The target is the ribonuclease P protein component from Zavarzinella.

Target sequence: MPRFRPYEHLRRAADFQAVYDRRRSAANGILVVYARENGMAYSRVGLSVSKKFGSAVRRNRIRRLLREAYRLSKEELPTGYDFVLVPRPRDDYALGDIRESLGKLVKQAVKKIEKDAQEPKPAEEPT

Starting minibinder: MDEAIEEFKELFPNANDEEAEIIAYAYFDAFLEERGVDETDEESKKFYKKMEKFLKELKKKRKQ

The predicted pose of the binder on its target:
Amino acid sequence: MPRFRPYEHLRRAADFQAVYDRRRSAANGILVVYARENGMAYSRVGLSVSKKFGSAVRRNRIRRLLREAYRLSKEELPTGYDFVLVPRPRDDYALGDIRESLGKLVKQAVKKIEKDAQEPKPAEEPT
Amino acid sequence: MDEAIEEFKELFPNANDEEAEIIAYAYFDAFLEERGVDETDEESKKFYKKMEKFLKELKKKRKQ
């Protein structure tokens, strides 16, 4: 049942803009992950594969690998965030390496967001 | 398709150049996903060319 449902894709330019403008990201040699809290009970994801990544064939391949990596990993990832995944150019990619990078970078980006939220008013405890 | 690119342009007037590229390529990737296609699809190739033209025009105006 690990399907990538339509409501889990980011689709609107305004949503992509909001993720980028949040300015919370993490990166390694494989991938950049941008993140923003979304106020929903689930996370959403978008890909951004630059022309600079390579040929259309290479771009199509990395899209397939990124979608698969996210689909296989999403139950292990934080919920309530919008993510934008920006792959970096490389000669080769392995699904396992992409999954590992995705998991680590998502958690790093979310941790930065959680630090922001630990400013004066955590929503859950003092009411 | 021409309606999709015009909708994109309306949602995107204030992005800087780096932001514009990330958002445009993300929008294109979402276009592919929604249609269940990749870049071998001819309609998608046409959309990509129009999007790239828009990005070039946007960057050109902002450098002036």

All structures and binding outcomes here come from computation, and none has been measured.

## Trial 1

What does Glu19Met + Phe28Val + Asp38Ser + Glu39Asp do to the binder? Glu19 hydrogen-bonds to target Gln17 and rests on Tyr20, Phe28 grazes target Arg63, and Asp38 touches target Asn60. Glu39 forms salt bridges with target Arg59 and Arg63.

The swaps are predicted to be damaging, so the start remains the running best. Asp39 keeps both bridges, but Met19 loses the hydrogen bond and positions 28 and 38 lose contact. These losses may outweigh a new hydrogen bond from binder Tyr48 to target Arg63.

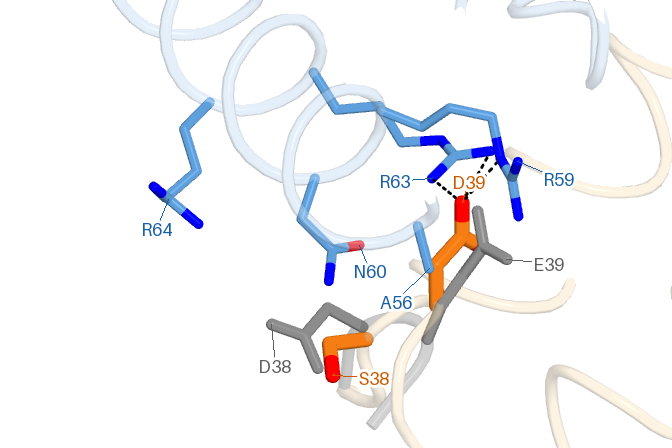
Glu39Asp and Asp38Ser near target Arg59, Asn60 and Arg63, with old side chains gray, new ones orange and target residues blue. Here and below, any dashes link polar atoms that lie close in one sampled model; the text goes by what most predictions agree on, which may be fewer bonds.

## Trial 2

How does Glu18Leu + Tyr25Glu + Asp29Tyr + Leu32Tyr fare? Glu18 skims target Tyr20, and Tyr25 lies along target Ser48 to Ser50. Asp29 hydrogen-bonds to the target backbone at Ser48 and Val49 and pairs with target Arg63, which binder Leu32 also touches.

This variant is far less likely to bind, by the model, and has no reliable placement. Tyrosine may be too bulky at position 29, though any of the swaps could contribute.

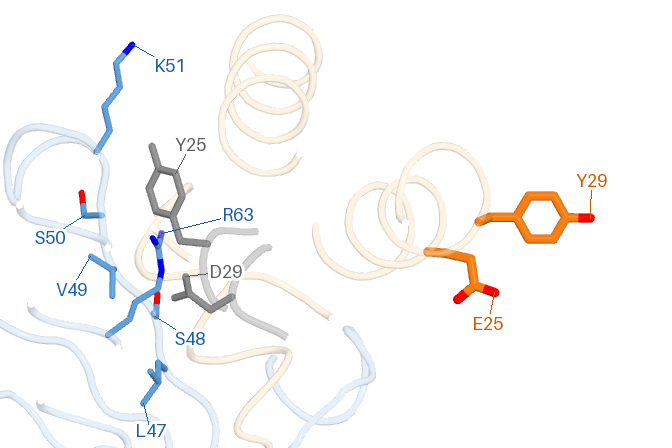
Asp29Tyr and Tyr25Glu overlaid on the earlier pose, beside target Leu47 to Lys51 and Arg63.

## Trial 3

What about Glu18Asp + Ala26Pro + Glu33Ser + Glu39Val? Glu18 brushes target Tyr20, Ala26 sits against target Phe16 and Ser48, Glu33 engages target His9 and Arg67, and Glu39 bridges target Arg59 and Arg63.

The set is predicted to be strongly deleterious, and no convincing complex emerges. Proline probably disturbs the binder's second helix, while neutral residues at 33 and 39 cannot form salt bridges.

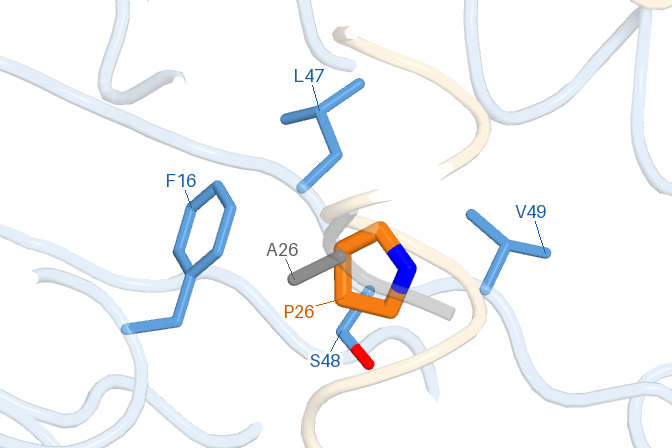
Ala26Pro overlaid on the earlier pose, beside target Phe16 and Leu47 to Val49.

## Trial 4

What follows from Asp29Ser + Tyr48Leu? Asp29 holds the target backbone at Ser48 and Val49 and pairs with target Arg63, while binder Tyr48 leans on target Arg59.

The pair is predicted to stabilize the complex and is carried forward. Ser29 hydrogen-bonds to the target's Leu47 backbone and Arg63, while Leu48 only grazes Arg59. Binder Glu18 gains a hydrogen bond to target Tyr20, and binder Glu52 meets target Lys51. A small hydroxyl may fit beside the target strand better than a carboxylate, but neither swap is tested alone.

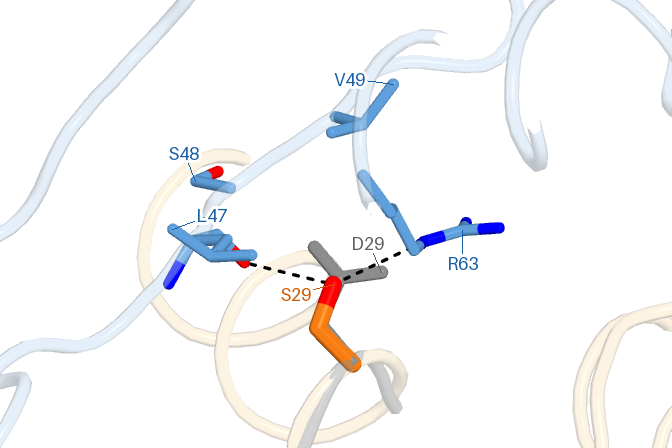
Asp29Ser beside target Leu47, Ser48, Val49 and Arg63.

## Trial 5

Where does Ala15Val + Glu33Asp lead? Ala15, in a binder loop, has no lasting contact, and Glu33 touches target His9 and forms a salt bridge with Arg67.

The change is predicted to be neutral and is not kept. Val15 reaches target Gln17, while Asp33 retains the bridge and hydrogen-bonds to His9. The shorter acid seems able to do much the same job.

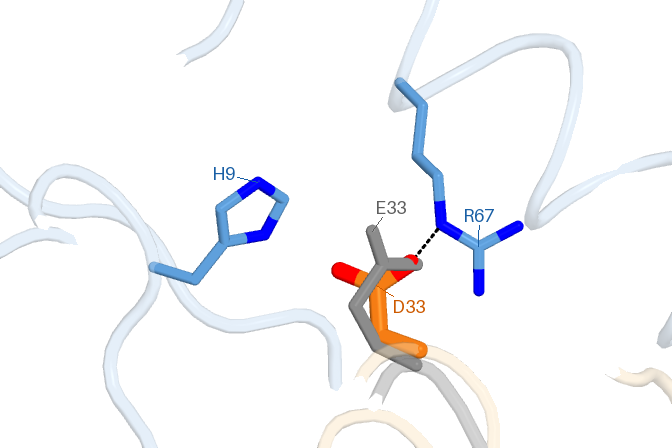
Glu33Asp beside target His9 and Arg67.

## Trial 6

What happens with Met1Pro + Tyr27Thr + Phe54Ala + Lys56Glu? Of these binder residues, only Tyr27 steadily contacts the target, at Ala13 and Phe16.

The combination is predicted to be advantageous, and all four swaps join the running best. Thr27 makes only light contact, but binder Glu7 now touches target Ala13 and forms a salt bridge with Arg12. Removing the ring may let the first helix approach, although the other swaps could also matter.

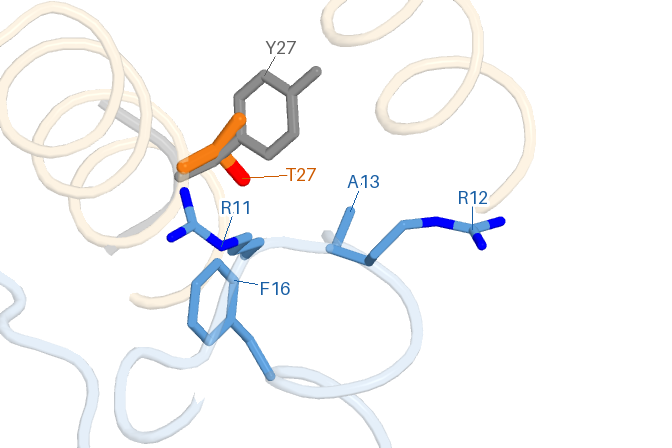
Tyr27Thr beside target Arg11, Arg12, Ala13 and Phe16.

## Trial 7

How does the complex respond to Leu11Val + Glu52Leu? Leu11 rests against target Ala13 and Gln17, and Glu52 has a salt bridge with target Lys51.

The design is more likely to bind, by the model, and becomes the running best. Val11 adds contact with target Ala14 and a backbone hydrogen bond to Gln17, while Leu52 still touches Lys51 without the bridge. Compact valine may seat better on the target helix, offsetting contacts lost by binder Glu7 and Glu18, but the credit cannot be divided.

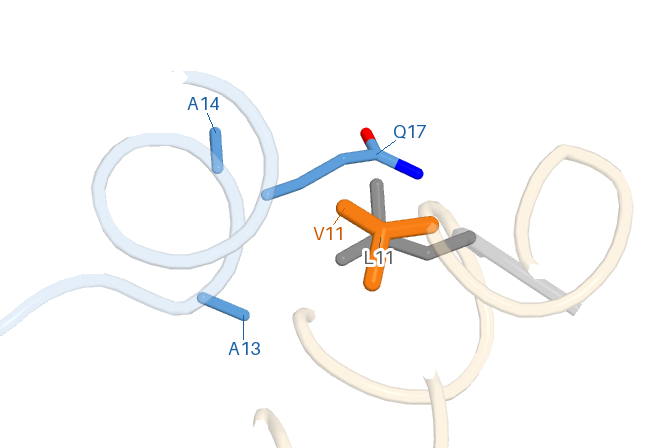
Leu11Val beside target Ala13, Ala14 and Gln17.

## Trial 8

What is the effect of Glu7Trp + Glu34Asn? Glu7 pairs with target Arg12, and Glu34 hardly reaches target Arg11.

The swaps are predicted to destabilize the complex greatly, leaving its arrangement uncertain. Both remove negative charge near target arginines, a plausible cause, and tryptophan adds bulk as well.

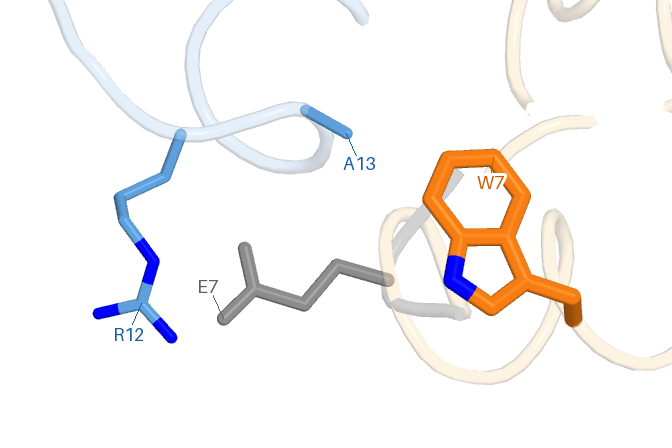
Glu7Trp overlaid on the earlier pose, beside target Arg12 and Ala13.

## Trial 9

What should we expect from Ala15Val + Glu19Gln? Ala15 now grazes target Gln17, and Glu19 lies on target Tyr20, near the similarly charged target Asp21.

The pair is predicted to be severely damaging, with no dependable binding position. The earlier contacts do not explain this: glutamine should ease repulsion, and Val15 appears tolerated in trial 5, albeit in a different background.

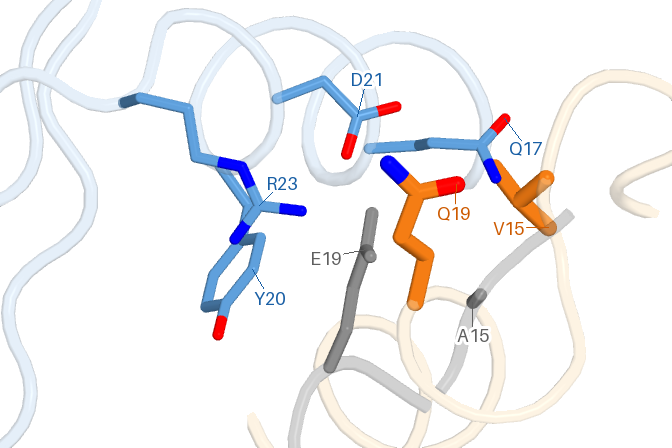
Glu19Gln and Ala15Val overlaid on the earlier pose, beside target Gln17, Tyr20 and Asp21.

## Trial 10

How does Glu19Gln + Glu39Asp compare? Glu19 sits by target Tyr20 and Asp21. Glu39 nestles against target Ala56, Asn60 and Arg63, with salt bridges to Arg59 and Arg63.

By the model, this variant is less likely to bind. Gln19 gains a hydrogen bond to Asp21, and Asp39 keeps its bridges but no longer lies snugly against Arg63. Glutamate's extra length may matter at 39, though here, as in trial 1, position 19 changes too.

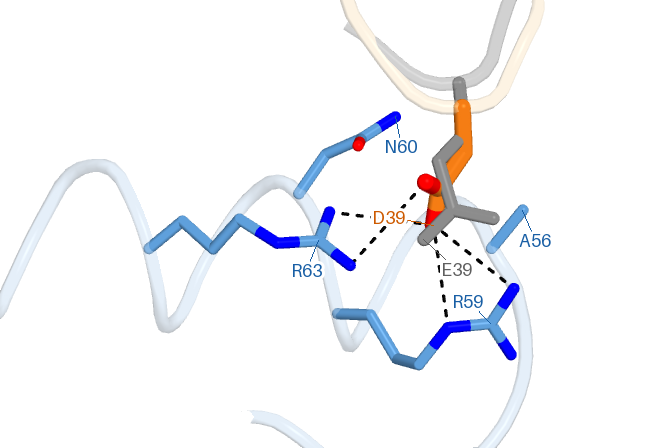
Glu39Asp beside target Ala56, Arg59, Asn60 and Arg63.

## Trial 11

What comes of Val11Ser + Thr27Ala? Val11 covers target Ala13, Ala14 and Gln17, while Thr27 lightly touches target Ala13 and Phe16.

The change is predicted to be highly deleterious. Ser11 retains only the backbone hydrogen bond to Gln17, and Ala27 just skims Phe16. Lost nonpolar packing on this target helix is the likely cost.

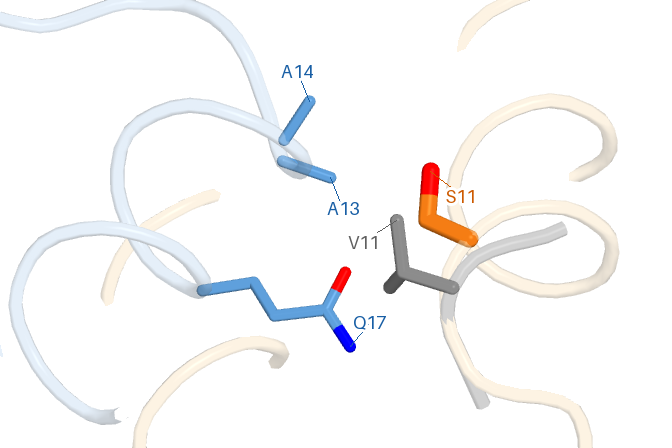
Val11Ser beside target Ala13, Ala14 and Gln17.

## Trial 12

Which way does Glu7Gly + Glu19Asp go? Glu7 bridges to target Arg12, and Glu19 rests on target Tyr20.

The pair is predicted to destabilize the complex sharply. Asp19 gains a salt bridge with target Arg23, but the Arg12 bridge disappears and binder Ile22 leaves target Tyr34. Together with trial 8, this suggests that Glu7 matters, and glycine may also loosen its helix.

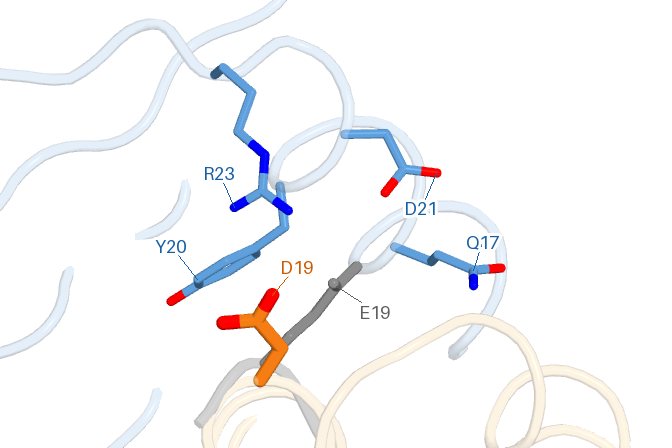
Glu19Asp beside target Tyr20, Asp21 and Arg23.

## Trial 13

What does Ala15His + Asn16Leu + Phe28Tyr + Leu48Asp bring? All four original residues meet the target only lightly: Ala15 at Gln17, Asn16 at Tyr20, Phe28 at Arg63, and Leu48 at Lys51 and Arg59.

The set is predicted to be very damaging. Asp48 contacts target Lys51 and binder Asp38 pairs with target Arg64, but His15 and Leu16 make no lasting contact. Binder Val11 and Glu39 both lose packing, so the swaps may unsettle anchors elsewhere.

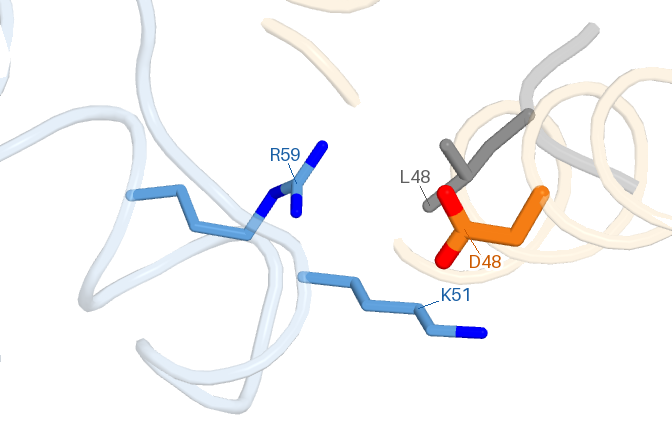
Leu48Asp beside target Lys51 and Arg59, with the old binder overlaid on the new pose.

## Trial 14

How does Asn16Asp + Ala26Gly turn out? Asn16 brushes target Tyr20, and Ala26 fits against target Phe16 and Ser48.

The model makes this design much less likely to bind. Asp16 still brushes Tyr20, but Gly26 makes only faint contact, and binder Val11 loses target Ala13 and Ala14. Alanine's methyl group probably both fills a small space and steadies the helix.

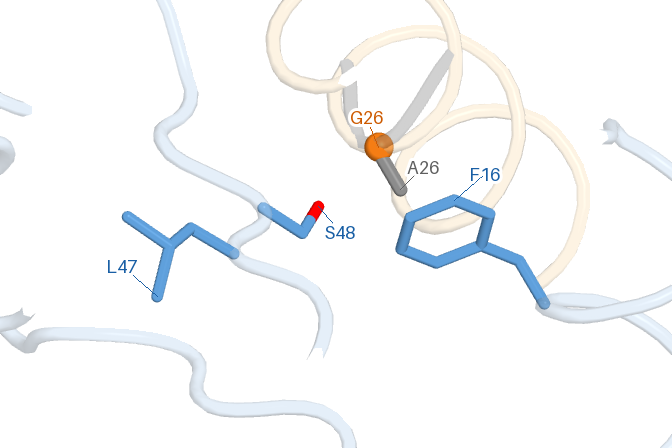
Ala26Gly beside target Phe16, Leu47 and Ser48.

## Trial 15

And Ala30Pro + Glu33Asp? Ala30 touches target Arg11, while Glu33 lies against target His9 and pairs with Arg67.

These swaps are predicted to be strongly deleterious, and the binder cannot be placed with confidence. Since Asp33 appears tolerated in trial 5, suspicion falls on proline, which cannot donate the backbone hydrogen bond a helix needs.

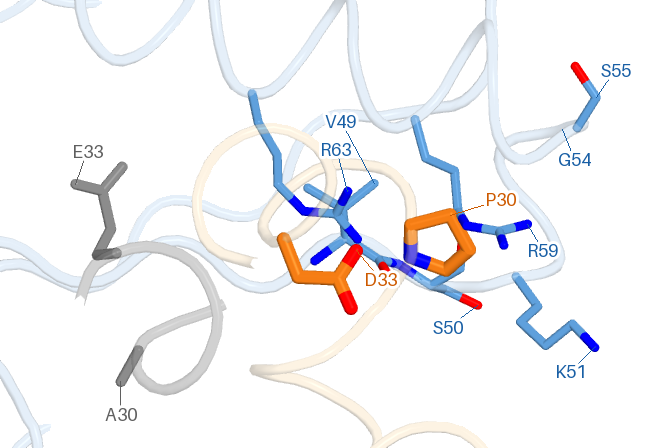
Glu33Asp and Ala30Pro overlaid on the earlier pose, with target Val49 to Lys51, Arg59 and Arg63 drawn.

## Trial 16

What results from Glu21Gln + Tyr25Phe + Asp38Asn + Glu39Leu? Glu21 grazes target Ser48, Tyr25 hydrogen-bonds to the backbone of target Lys51, Asp38 touches target Asn60, and Glu39 bridges target Arg59 and Arg63.

The combination is predicted to destabilize the complex severely. Phe25 and Leu39 remain in close contact, but their hydrogen bonds and salt bridges are gone, and Asn38 scarcely meets Asn60. Shape alone seems insufficient on this basic surface.

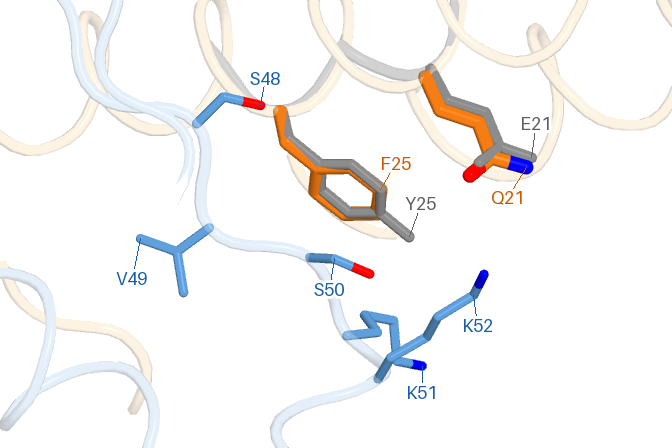
Tyr25Phe and Glu21Gln beside target Ser48 to Lys52.

## Trial 17

How does the binder take Glu19Thr + Glu21Trp? Glu19 leans on target Tyr20, and Glu21 just reaches target Ser48.

It is far less likely to bind, by the model, and settles into no clear position. Threonine may weaken the helix, and losing two acids may reduce attraction to the basic target, but no contacts are available to confirm either idea.

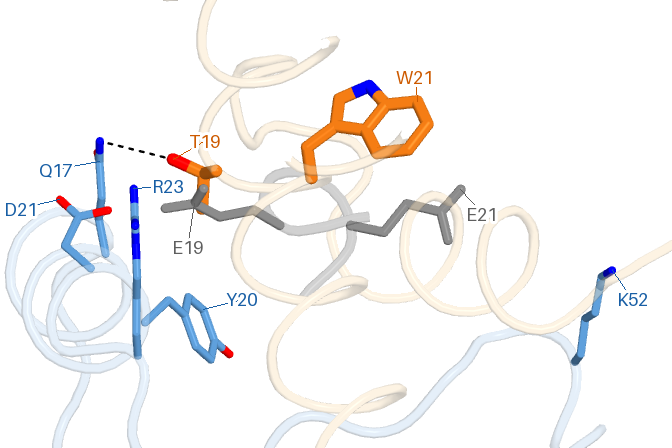
Glu19Thr and Glu21Trp overlaid on the earlier pose, with target Tyr20, Asp21, Arg23 and Lys52.

## What the predictions favor

The overall best comes from trial 7 and is far more likely to bind than the start, by the model. It carries Met1Pro + Leu11Val + Tyr27Thr + Asp29Ser + Tyr48Leu + Glu52Leu + Phe54Ala + Lys56Glu.

Final sequence: PDEAIEEFKEVFPNANDEEAEIIAYATFSAFLEERGVDETDEESKKFLKKMLKALEELKKKRKQ

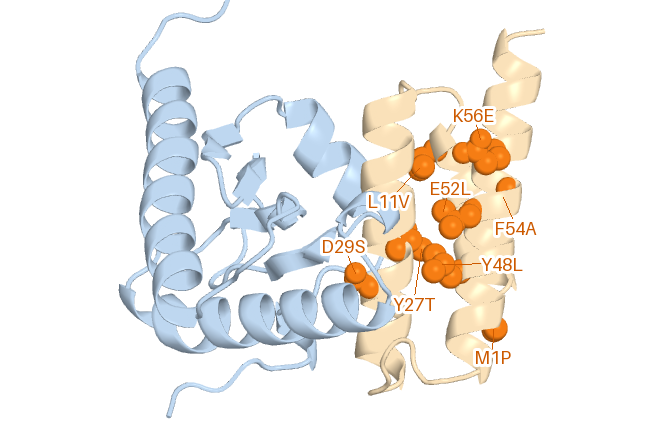
The final complex, with the target pale blue, the binder pale orange and side chains that differ from the start as orange spheres.

The predictions favor nonpolar side chains against the target surface from Ala13 to Tyr20, supplied by binder Val11, Ile22, Ile23 and Ala26. Along target Leu47 to Lys51, they favor hydroxyl groups that reach the backbone, from binder Ser29 and Tyr25. Around these, acids meet arginines: binder Glu7 pairs with target Arg12, Glu33 with target Arg67, and Glu39 with target Arg59 and Arg63. Aspartate appears acceptable at binder position 33, while glutamate seems preferable at 39 and also at 19, despite the nearby target Asp21.

Because the swaps come in groups, each preference is an inference. The predictions argue against proline or glycine in the contacting helices, bulky rings at binder positions 7 and 29, serine at 11, and removal of the acids that face the target's arginines.